# Mutating an antibody Fv against an ArsC family regulator

The target is an ArsC family transcriptional regulator from Methanomicrobiales.

Target sequence: MKKILFVCTHNAGRSQIAEGYMNARYGNRFQAFSAGSEPVESINPYAVYTMAEIGIDIRDQRPKLIDDFDGIEMDLLITLCDSGTCPLFPWAKETIHQTFPDPSKITGTEEEIQAGVREIRDAITTWIDESFGKA

Starting Fv, numbered sequentially along each chain: VH: QVQLQESGPGLVAPSQSLSITCTVSGFSLTSYGVNWVRQPPGKGLEWLGMILSKGSTSYNSALKSRLSISKDNSKSQVFLKMNSLHTDDTARYYCARDDHYSFAYWGQGTTVTVSS VL: DIVLTQSPASLSASVGETVTITCRASGNVWLLLAWYQQKQGKSPQLLVYYAKFLADGVPSRFSGSGSGTQYSLKINSLQPDDFGSYYCQHSSGNTRTFGGGTKLEIK

Folding the sequences together gives this model.
């Protein structure tokens, strides 16, 4: 079982979506975690809503500080934040940088916000499928 | 089991200070924030303030100058202090765990009466 | 600070009826809206969080809805145990604020 750590700044949206998706669809091959450099208290409700739309319940996932993983070796670190702002994590065998838009920065009507977060979810889940979907 | 229990003085004179302790079990104060809420007799709920899992605090702006919230993670205790009490501060005082920006777990509350 | 306006302030209804309570925010609360039931002499009980998710053990006759500044709690097929007070509550980053409450009384 390979260990993957997804990281974004607040660990409320992008990395929670990635953790939830990886564990739900690829949990037979990977154990995914997520963390942030400046975690908030709880997961973003728009991330919860959009993941529920594809049958994945992430309500029990929580933002965590990346330092909580100090000394824990990961097979892979995947940073989802802007490349110049991602925290360092020296216990990963390999690092991939793959930036996605921050869902908390989407503005507009409620429908536009939900659509924008859905697009970010789809971008993340598609990237995971393309990157890890082969046996 | 997640539990919270408030312990306070019962009766306090005006102009004095109120101290209430919230003792928690079944979860770590390093993982969840705690909120303080009061309810005057026959009235609605009023949020007083909170302490987040990492120790930062925020307060109801109308009461901020009189409130102080602190905690001891190792003792699983959260402390509310309110200075310069008025009779209007008579209420039932609750602590509640913050999760999903809401409060699924509440203490039973403790009644504080401010009277001469 | 965001102000929540709950309506109605009180409501009389019969067992078996369907009622709706509304909560209007003075600004967008981004689905960070919860509903509570409080029976006399008891602590509040969470019914709904994130606008529409039922808390554990809450019957499906309760439902939350809304977005932006407008939110509602609907109670289908009122039961005797449903009479009491109801509060909405929002979160705005650093604050939590309650609505003024709605007292639901038996007709």
């Amino acid at each position: 079982m390979k260990k993957i750590l997804f990281v974004c700044t607040h660990n409320a949206g992008r990395s929670q979506i990635a953790e939830g998706y990886m564990n739900a669809r690829y949990g037979n091959r990977f154990q995914a975690f997520s963390a942030g450099s400046e975690p908030v208290e709880s997961i973003n409700p728009y991330a919860v809503y959009t993941m529920a739309e594809i049958g994945i319940d992430i309500r029990d996932q929580r933002p965590k500080l990346i330092d909580d993983f100090d000394g824990i070796e990961m097979d892979l670190l995947i940073t989802l934040c802007d490349s110049g702002t991602c925290p360092l994590f020296p216990w990963a065998k390999e690092t991939i940088h793959q930036t996605f838009p921050d869902p908390s920065k989407i503005t507009g009507t409620e429908e536009e916000i939900q659509a924008g977060v859905r697009e970010i979810r789809d971008a993340i889940t598609t990237w995971i499928d393309e990157s890890f979907g082969k046996a | 089991q997640v539990q919270l229990q408030e312990s306070g003085p019962g009766l306090v004179a005006p102009s004095q200070s109120l101290s209430i302790t919230c003792t928690v079990s079944g979860f770590s104060l390093t993982s969840y924030g705690v909120n303080w809420v009061r309810q005057p007799p026959g009235k609605g709920l009023e949020w007083l303030g909170m302490i987040l899992s990492k120790g930062s605090t925020s307060y109801n702006s109308a009461l901020k100058s009189r409130l102080s919230i602190s905690k001891d993670n190792s003792k699983s205790q959260v402390f509310l202090k309110m200075n310069s009490l008025h009779t209007d501060d008579t209420a039932r005082y609750y602590c509640a765990r913050d999760d999903h920006y809401s409060f699924a777990y509440w203490g039973q509350g403790t009644t504080v009466t401010v009277s001469s | 600070d965001i102000v929540l306006t709950q309506s109605p302030a009180s409501l009389s209804a019969s067992v078996g009826e369907t009622v709706t309570i509304t909560c209007r925010a003075s600004g967008n609360v981004w689905l960070l809206l919860a509903w509570y039931q409080q029976k006399q002499g008891k602590s509040p009980q969470l019914l709904v969080y994130y606008a529409k998710f039922l808390a554990d053990g809450v019957p499906s006759r309760f439902s939350g809805s809304g977005s932006g500044t407008q939110y509602s709690l609907k109670i289908n097929s009122l039961q005797p145990d449903d009479f009491g007070s109801y509060y909405c509550q929002h979160s705005s980053g650093n604050t939590r604020t309650f609505g003024g409450g709605t007292k639901l009384e038996i007709k």

All structures and effects on binding here are a prediction model's estimates, not measurements.

## Trial 1

Heavy H100N with light L31I/K52D/F53L is predicted to make the Fv a weaker binder than the starting design, our first reference. Originally, heavy H100 hydrogen-bonds to target S42 and R59, while light L31, K52 and F53 gather around target Y49. The variant cannot be placed reliably, so no single mutation takes the blame.

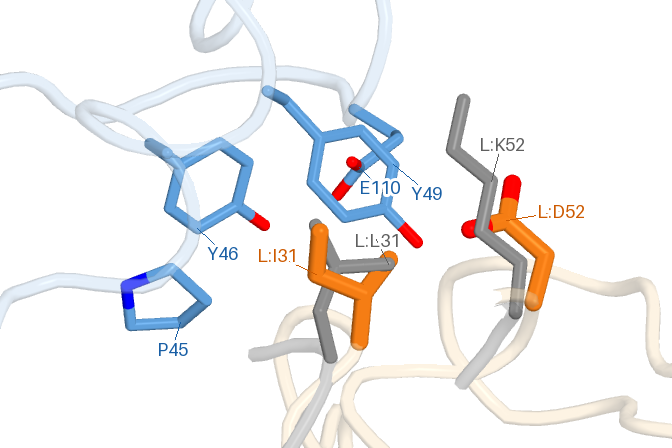
Light L31I/K52D overlaid on the reference pose, with old side chains gray, new ones orange, and target P45, Y46, Y49 and E110 blue. Each close-up shows one of several predicted models, with close polar atoms joined by dashes; the text follows the consensus of the predictions, so the two can differ.

## Trial 2

For heavy D99N/F103M with light A51V/K52D, the model expects binding to fall. Heavy D99N removes the charge that pairs with target R62, and light K52D puts a short acid where lysine lay against target Y49. Either could hurt, but there is no dependable pose to check.

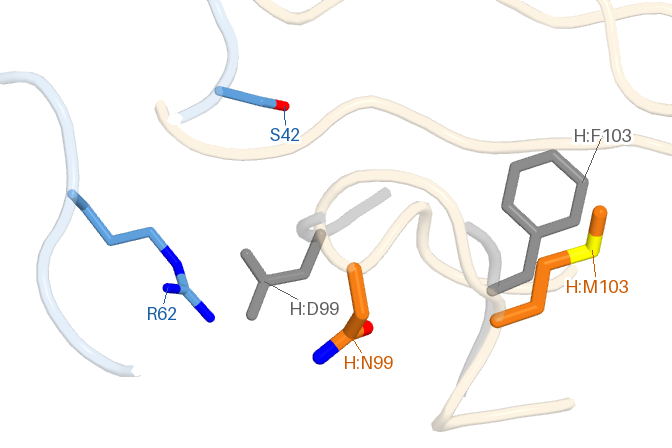
Heavy D99N/F103M with target S42 and R62.

## Trial 3

The light F53L substitution reduces predicted affinity. The phenylalanine ring covers target V48, Y49 and R59, and with leucine the docking becomes uncertain. Presumably the smaller side chain gives up surface that the interface needs in this background.

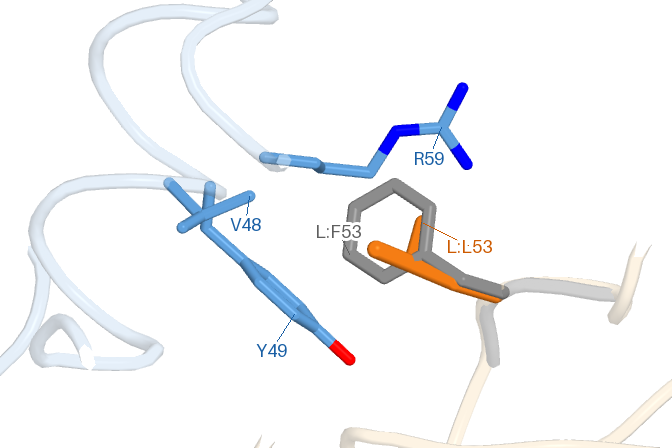
Light F53L overlaid on the reference pose, beside target V48, Y49 and R59.

## Trial 4

According to the prediction, light L32K/Y49F/Y50R binds worse than the reference. Light L32 rests on target P45, light Y50 covers target I43, P45 and V48, and light Y49 hydrogen-bonds to target R59. No convincing pose emerges, but positive charges seem poorly suited to a nonpolar patch bordered by arginine.

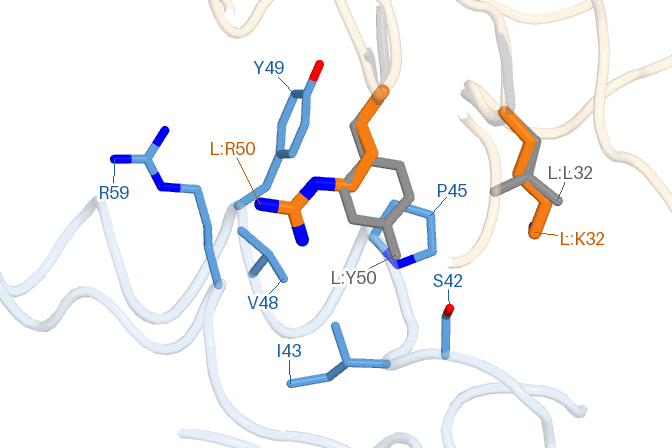
Light L32K/Y50R overlaid on the reference pose, near target I43, P45, V48 and R59.

## Trial 5

Introduced into the reference, heavy L52F/H100N with light Y49D produces a gain in predicted binding. Heavy H100 bonded to target S42 and the R59 backbone; asparagine instead nestles against target I43 and hydrogen-bonds to the backbone of I43, Q61 and R59. An amide, both donor and acceptor, suits such an exposed loop. Light D49 turns a hydrogen bond to target R59 into a salt bridge, while heavy F52 keeps the contact with target E41.

These gains apparently outweigh losses that include the salt bridge from heavy D99 to target R62, though their shares cannot be separated. All three mutations carry forward.

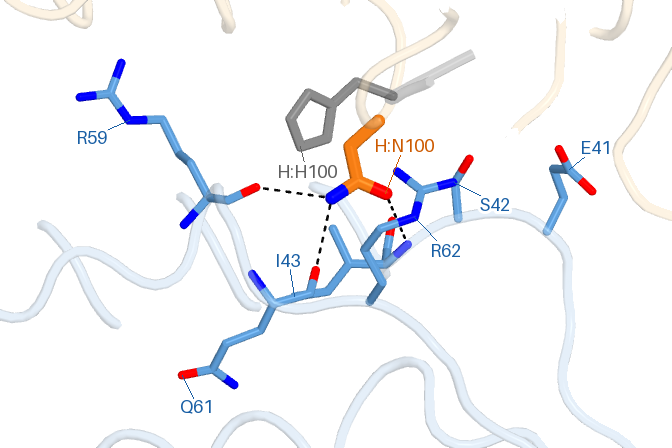
Heavy H100N among target S42, I43, R59 and Q61.

## Trial 6

Think of heavy G33S/F52Y/D98N with light W30F as a large downgrade to predicted binding. In the reference, the heavy G33 backbone hydrogen-bonds to target E41, heavy F52 leans on that same glutamate, and light W30 meets target E110. Added bulk might crowd E41, but without a trustworthy pose that is conjecture.

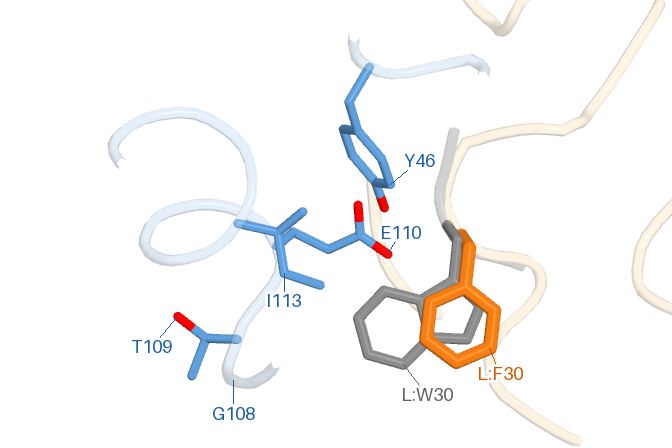
Light W30F with target Y46, E110 and I113.

## Trial 7

Light L31I renders the Fv a far more potent binder in the model. Leucine was touching target Y49 and E110; isoleucine settles onto target P45, Y46 and Y49, along one face of a helix. Light F53 also picks up target V48, while light W30 eases off target E110.

This mutation stands alone, so it earns the credit. Moving the branch closer to the backbone probably improves the fit to that helix. The variant becomes the reference.

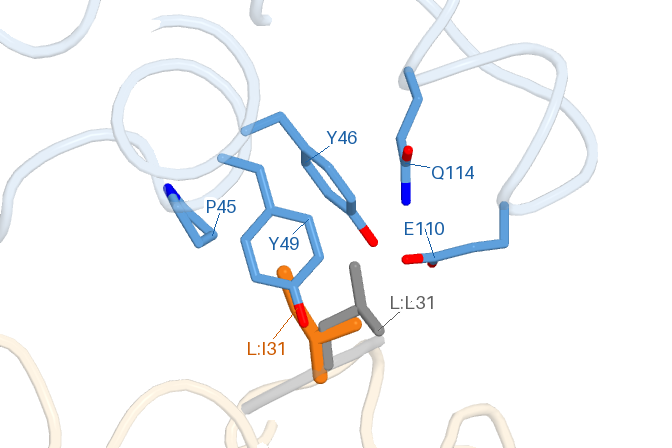
Light L31I with target P45, Y46, Y49 and E110.

## Trial 8

For heavy K54R/A104D with light W30G/F53L, the model expects binding to rise. Heavy K54 only hydrogen-bonded to the target P39 backbone. Arginine, with its broader charged group, lies against P39, bonds to the target V40 backbone and forms a salt bridge with target E41. Heavy D99 also regains target R62, although heavy G33 and S53 lose their backbone bonds to E41.

Heavy D104 makes no lasting contact, and light W30 was by now only grazing the target. Light L53 keeps target A52 and R59 but releases V48 and Y49. Since F53L alone was unfavorable in trial 3, it may be tolerated here or simply outweighed. All four mutations enter the reference.

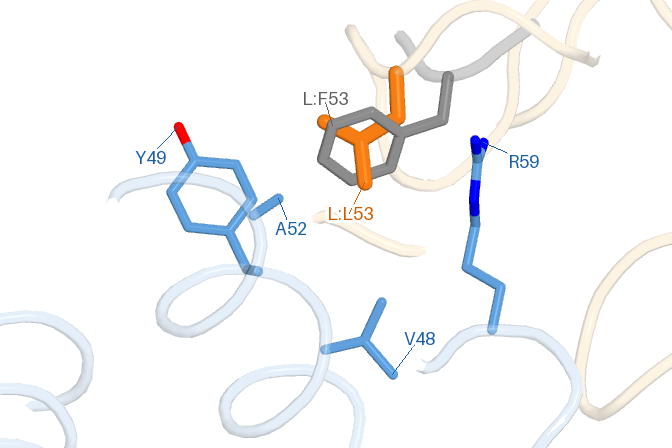
Light F53L with target V48, Y49, A52 and R59.

## Trial 9

The heavy Y101N substitution sharply reduces predicted affinity. Tyrosine spans target S42, I43 and P45 and hydrogen-bonds to the I43 backbone, whereas asparagine merely brushes S42. Neighboring heavy N100 loses its hold on S42 too, suggesting that the ring both supplies contact surface and steadies CDR-H3.

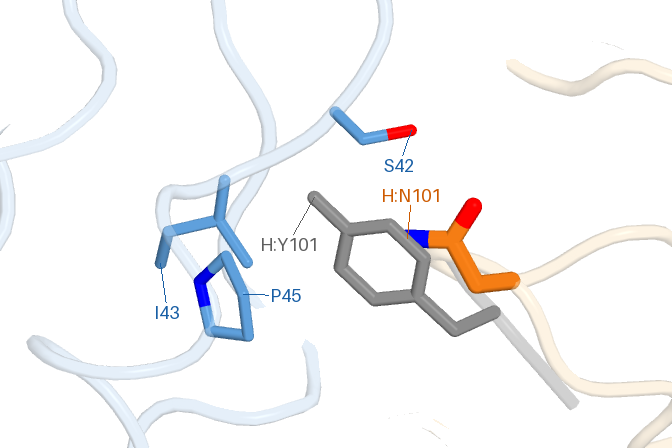
Heavy Y101N with target S42, I43 and P45.

## Trial 10

According to the prediction, light Y50W binds far worse than the reference. The tyrosine sits against target P45, V48 and R59, and the tryptophan variant finds no reliable placement. Aromatic character is evidently not enough; the larger indole may not fit.

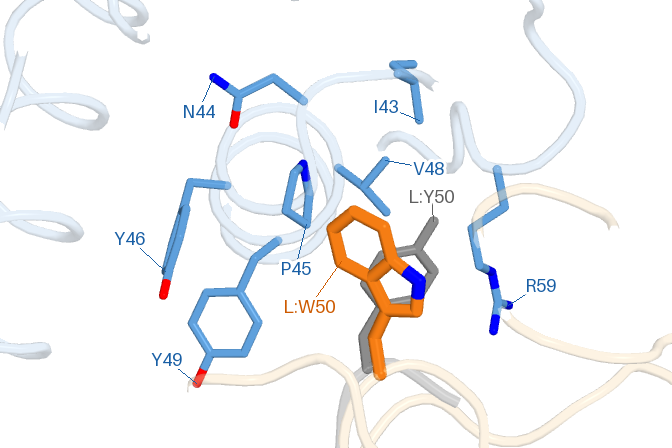
Light Y50W overlaid on the reference pose, near target I43, P45, V48 and R59.

## Trial 11

Introduced into the reference, heavy R54G/D99N with light A51V/K52D produces a large loss in computed binding. The heavy mutations remove the charges that pair with target E41 and R62, and light K52D replaces a hydrogen-bonding partner of target Y49. Losing those interactions is a plausible cause, though the variant's pose is too uncertain to confirm it.

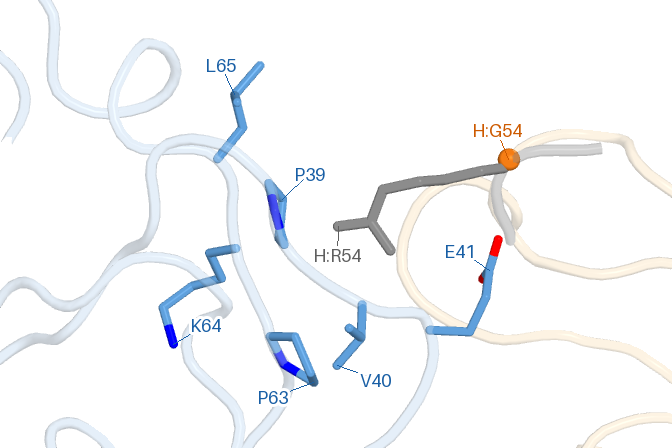
Heavy R54G overlaid on the reference pose, near target P39, V40 and E41.

## Trial 12

Think of heavy R54Y/D98E/D99L with light L54F as a major downgrade in the model. Heavy Y54 still touches target E41 but cannot form a salt bridge, and heavy L99 only skims target R62 and its neighbors. Heavy N100 and Y101 also lose hydrogen bonds to target S42 and I43, respectively. Heavy E98 hardly reaches the target, and light F54 preserves the backbone bond to target R59, so the lost polar contacts are the likelier explanation.

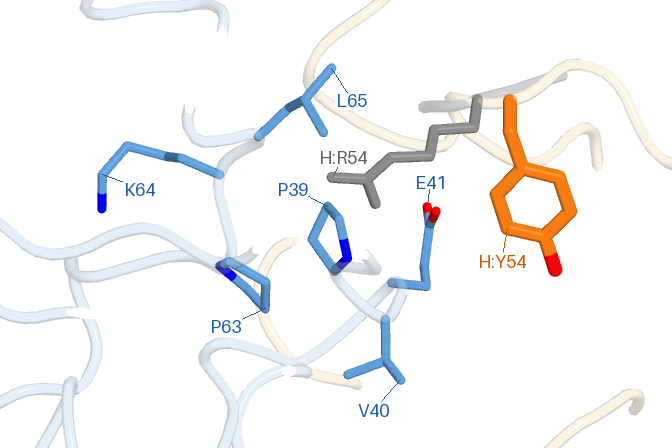
Heavy R54Y with target P39, V40 and E41.

## Trial 13

Heavy F103M leaves the Fv's predicted binding about the same. Neither side chain makes steady contact with the target, which probably explains the indifference. A hydrogen bond appears between heavy S56 and target E41 without clear benefit, and the reference keeps F103.

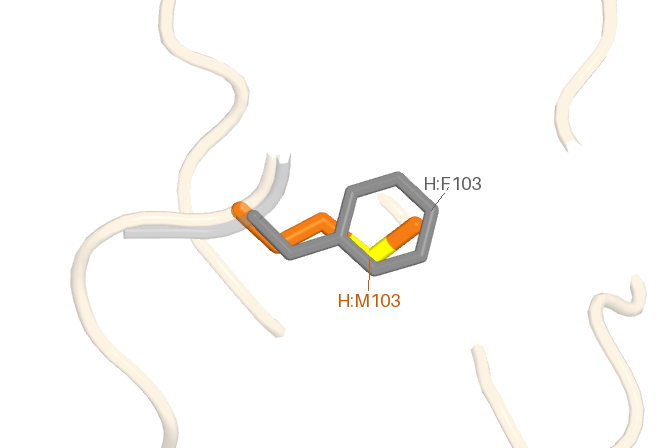
Heavy F103M, with no target residue near enough to draw.

## Trial 14

For heavy F52V/S56N/N100F with light Y50R, the model expects binding to fall steeply. Phenylalanine cannot reproduce the side-chain hydrogen bonds of heavy N100, heavy V52 offers target E41 less surface, and light R50 would bring a positive charge near target R59. With no credible pose, these remain suspects.

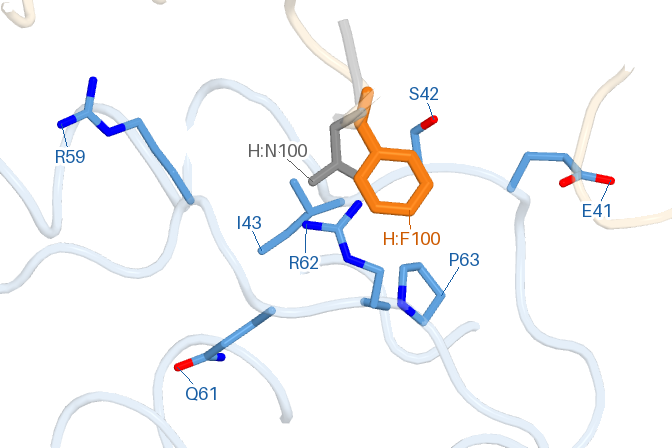
Heavy N100F overlaid on the reference pose, among target S42, I43, R59 and Q61.

## The final design

The best design is the trial 8 variant, predicted to bind far better than the start, with a confidently modelled interface. It carries heavy L52F/K54R/H100N/A104D and light W30G/L31I/Y49D/F53L.

Final sequence: VH: QVQLQESGPGLVAPSQSLSITCTVSGFSLTSYGVNWVRQPPGKGLEWLGMIFSRGSTSYNSALKSRLSISKDNSKSQVFLKMNSLHTDDTARYYCARDDNYSFDYWGQGTTVTVSS VL: DIVLTQSPASLSASVGETVTITCRASGNVGILLAWYQQKQGKSPQLLVDYAKLLADGVPSRFSGSGSGTQYSLKINSLQPDDFGSYYCQHSSGNTRTFGGGTKLEIK

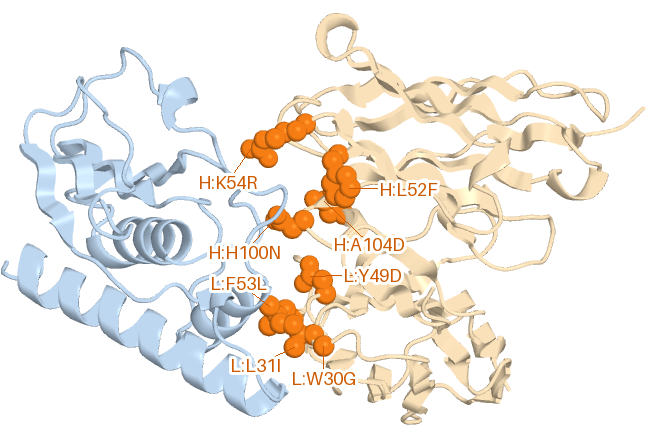
The final complex, with the target pale blue, the Fv pale orange, and side chains that differ from the start as orange spheres.

## What this target wants

The predictions favor closely fitted nonpolar and aromatic side chains over the target's I43 to Y49 stretch. The clearest evidence comes from single mutations: isoleucine beats leucine at light 31, tyrosine beats tryptophan at light 50, and tyrosine beats asparagine at heavy 101. Light L32 and K52 complete that surface.

Around it, they favor polar partners: an amide at heavy 100 for the backbone of target I43, R59 and Q61, arginine at heavy 54 for target E41, and aspartates at light 49 and heavy 99 for target R59 and R62. These assignments are less certain, because those positions only changed alongside others.

The model disfavors shrinking heavy Y101, enlarging light Y50, and combinations that strip the salt bridges, put arginine at light 50 or place an acid at light 52. Leucine at light 53 hurts on its own in the starting design, while heavy 103 tolerates methionine. A losing combination need not condemn its members, however: light L31I first appears in one, yet brings a large predicted gain when tried alone in a later reference.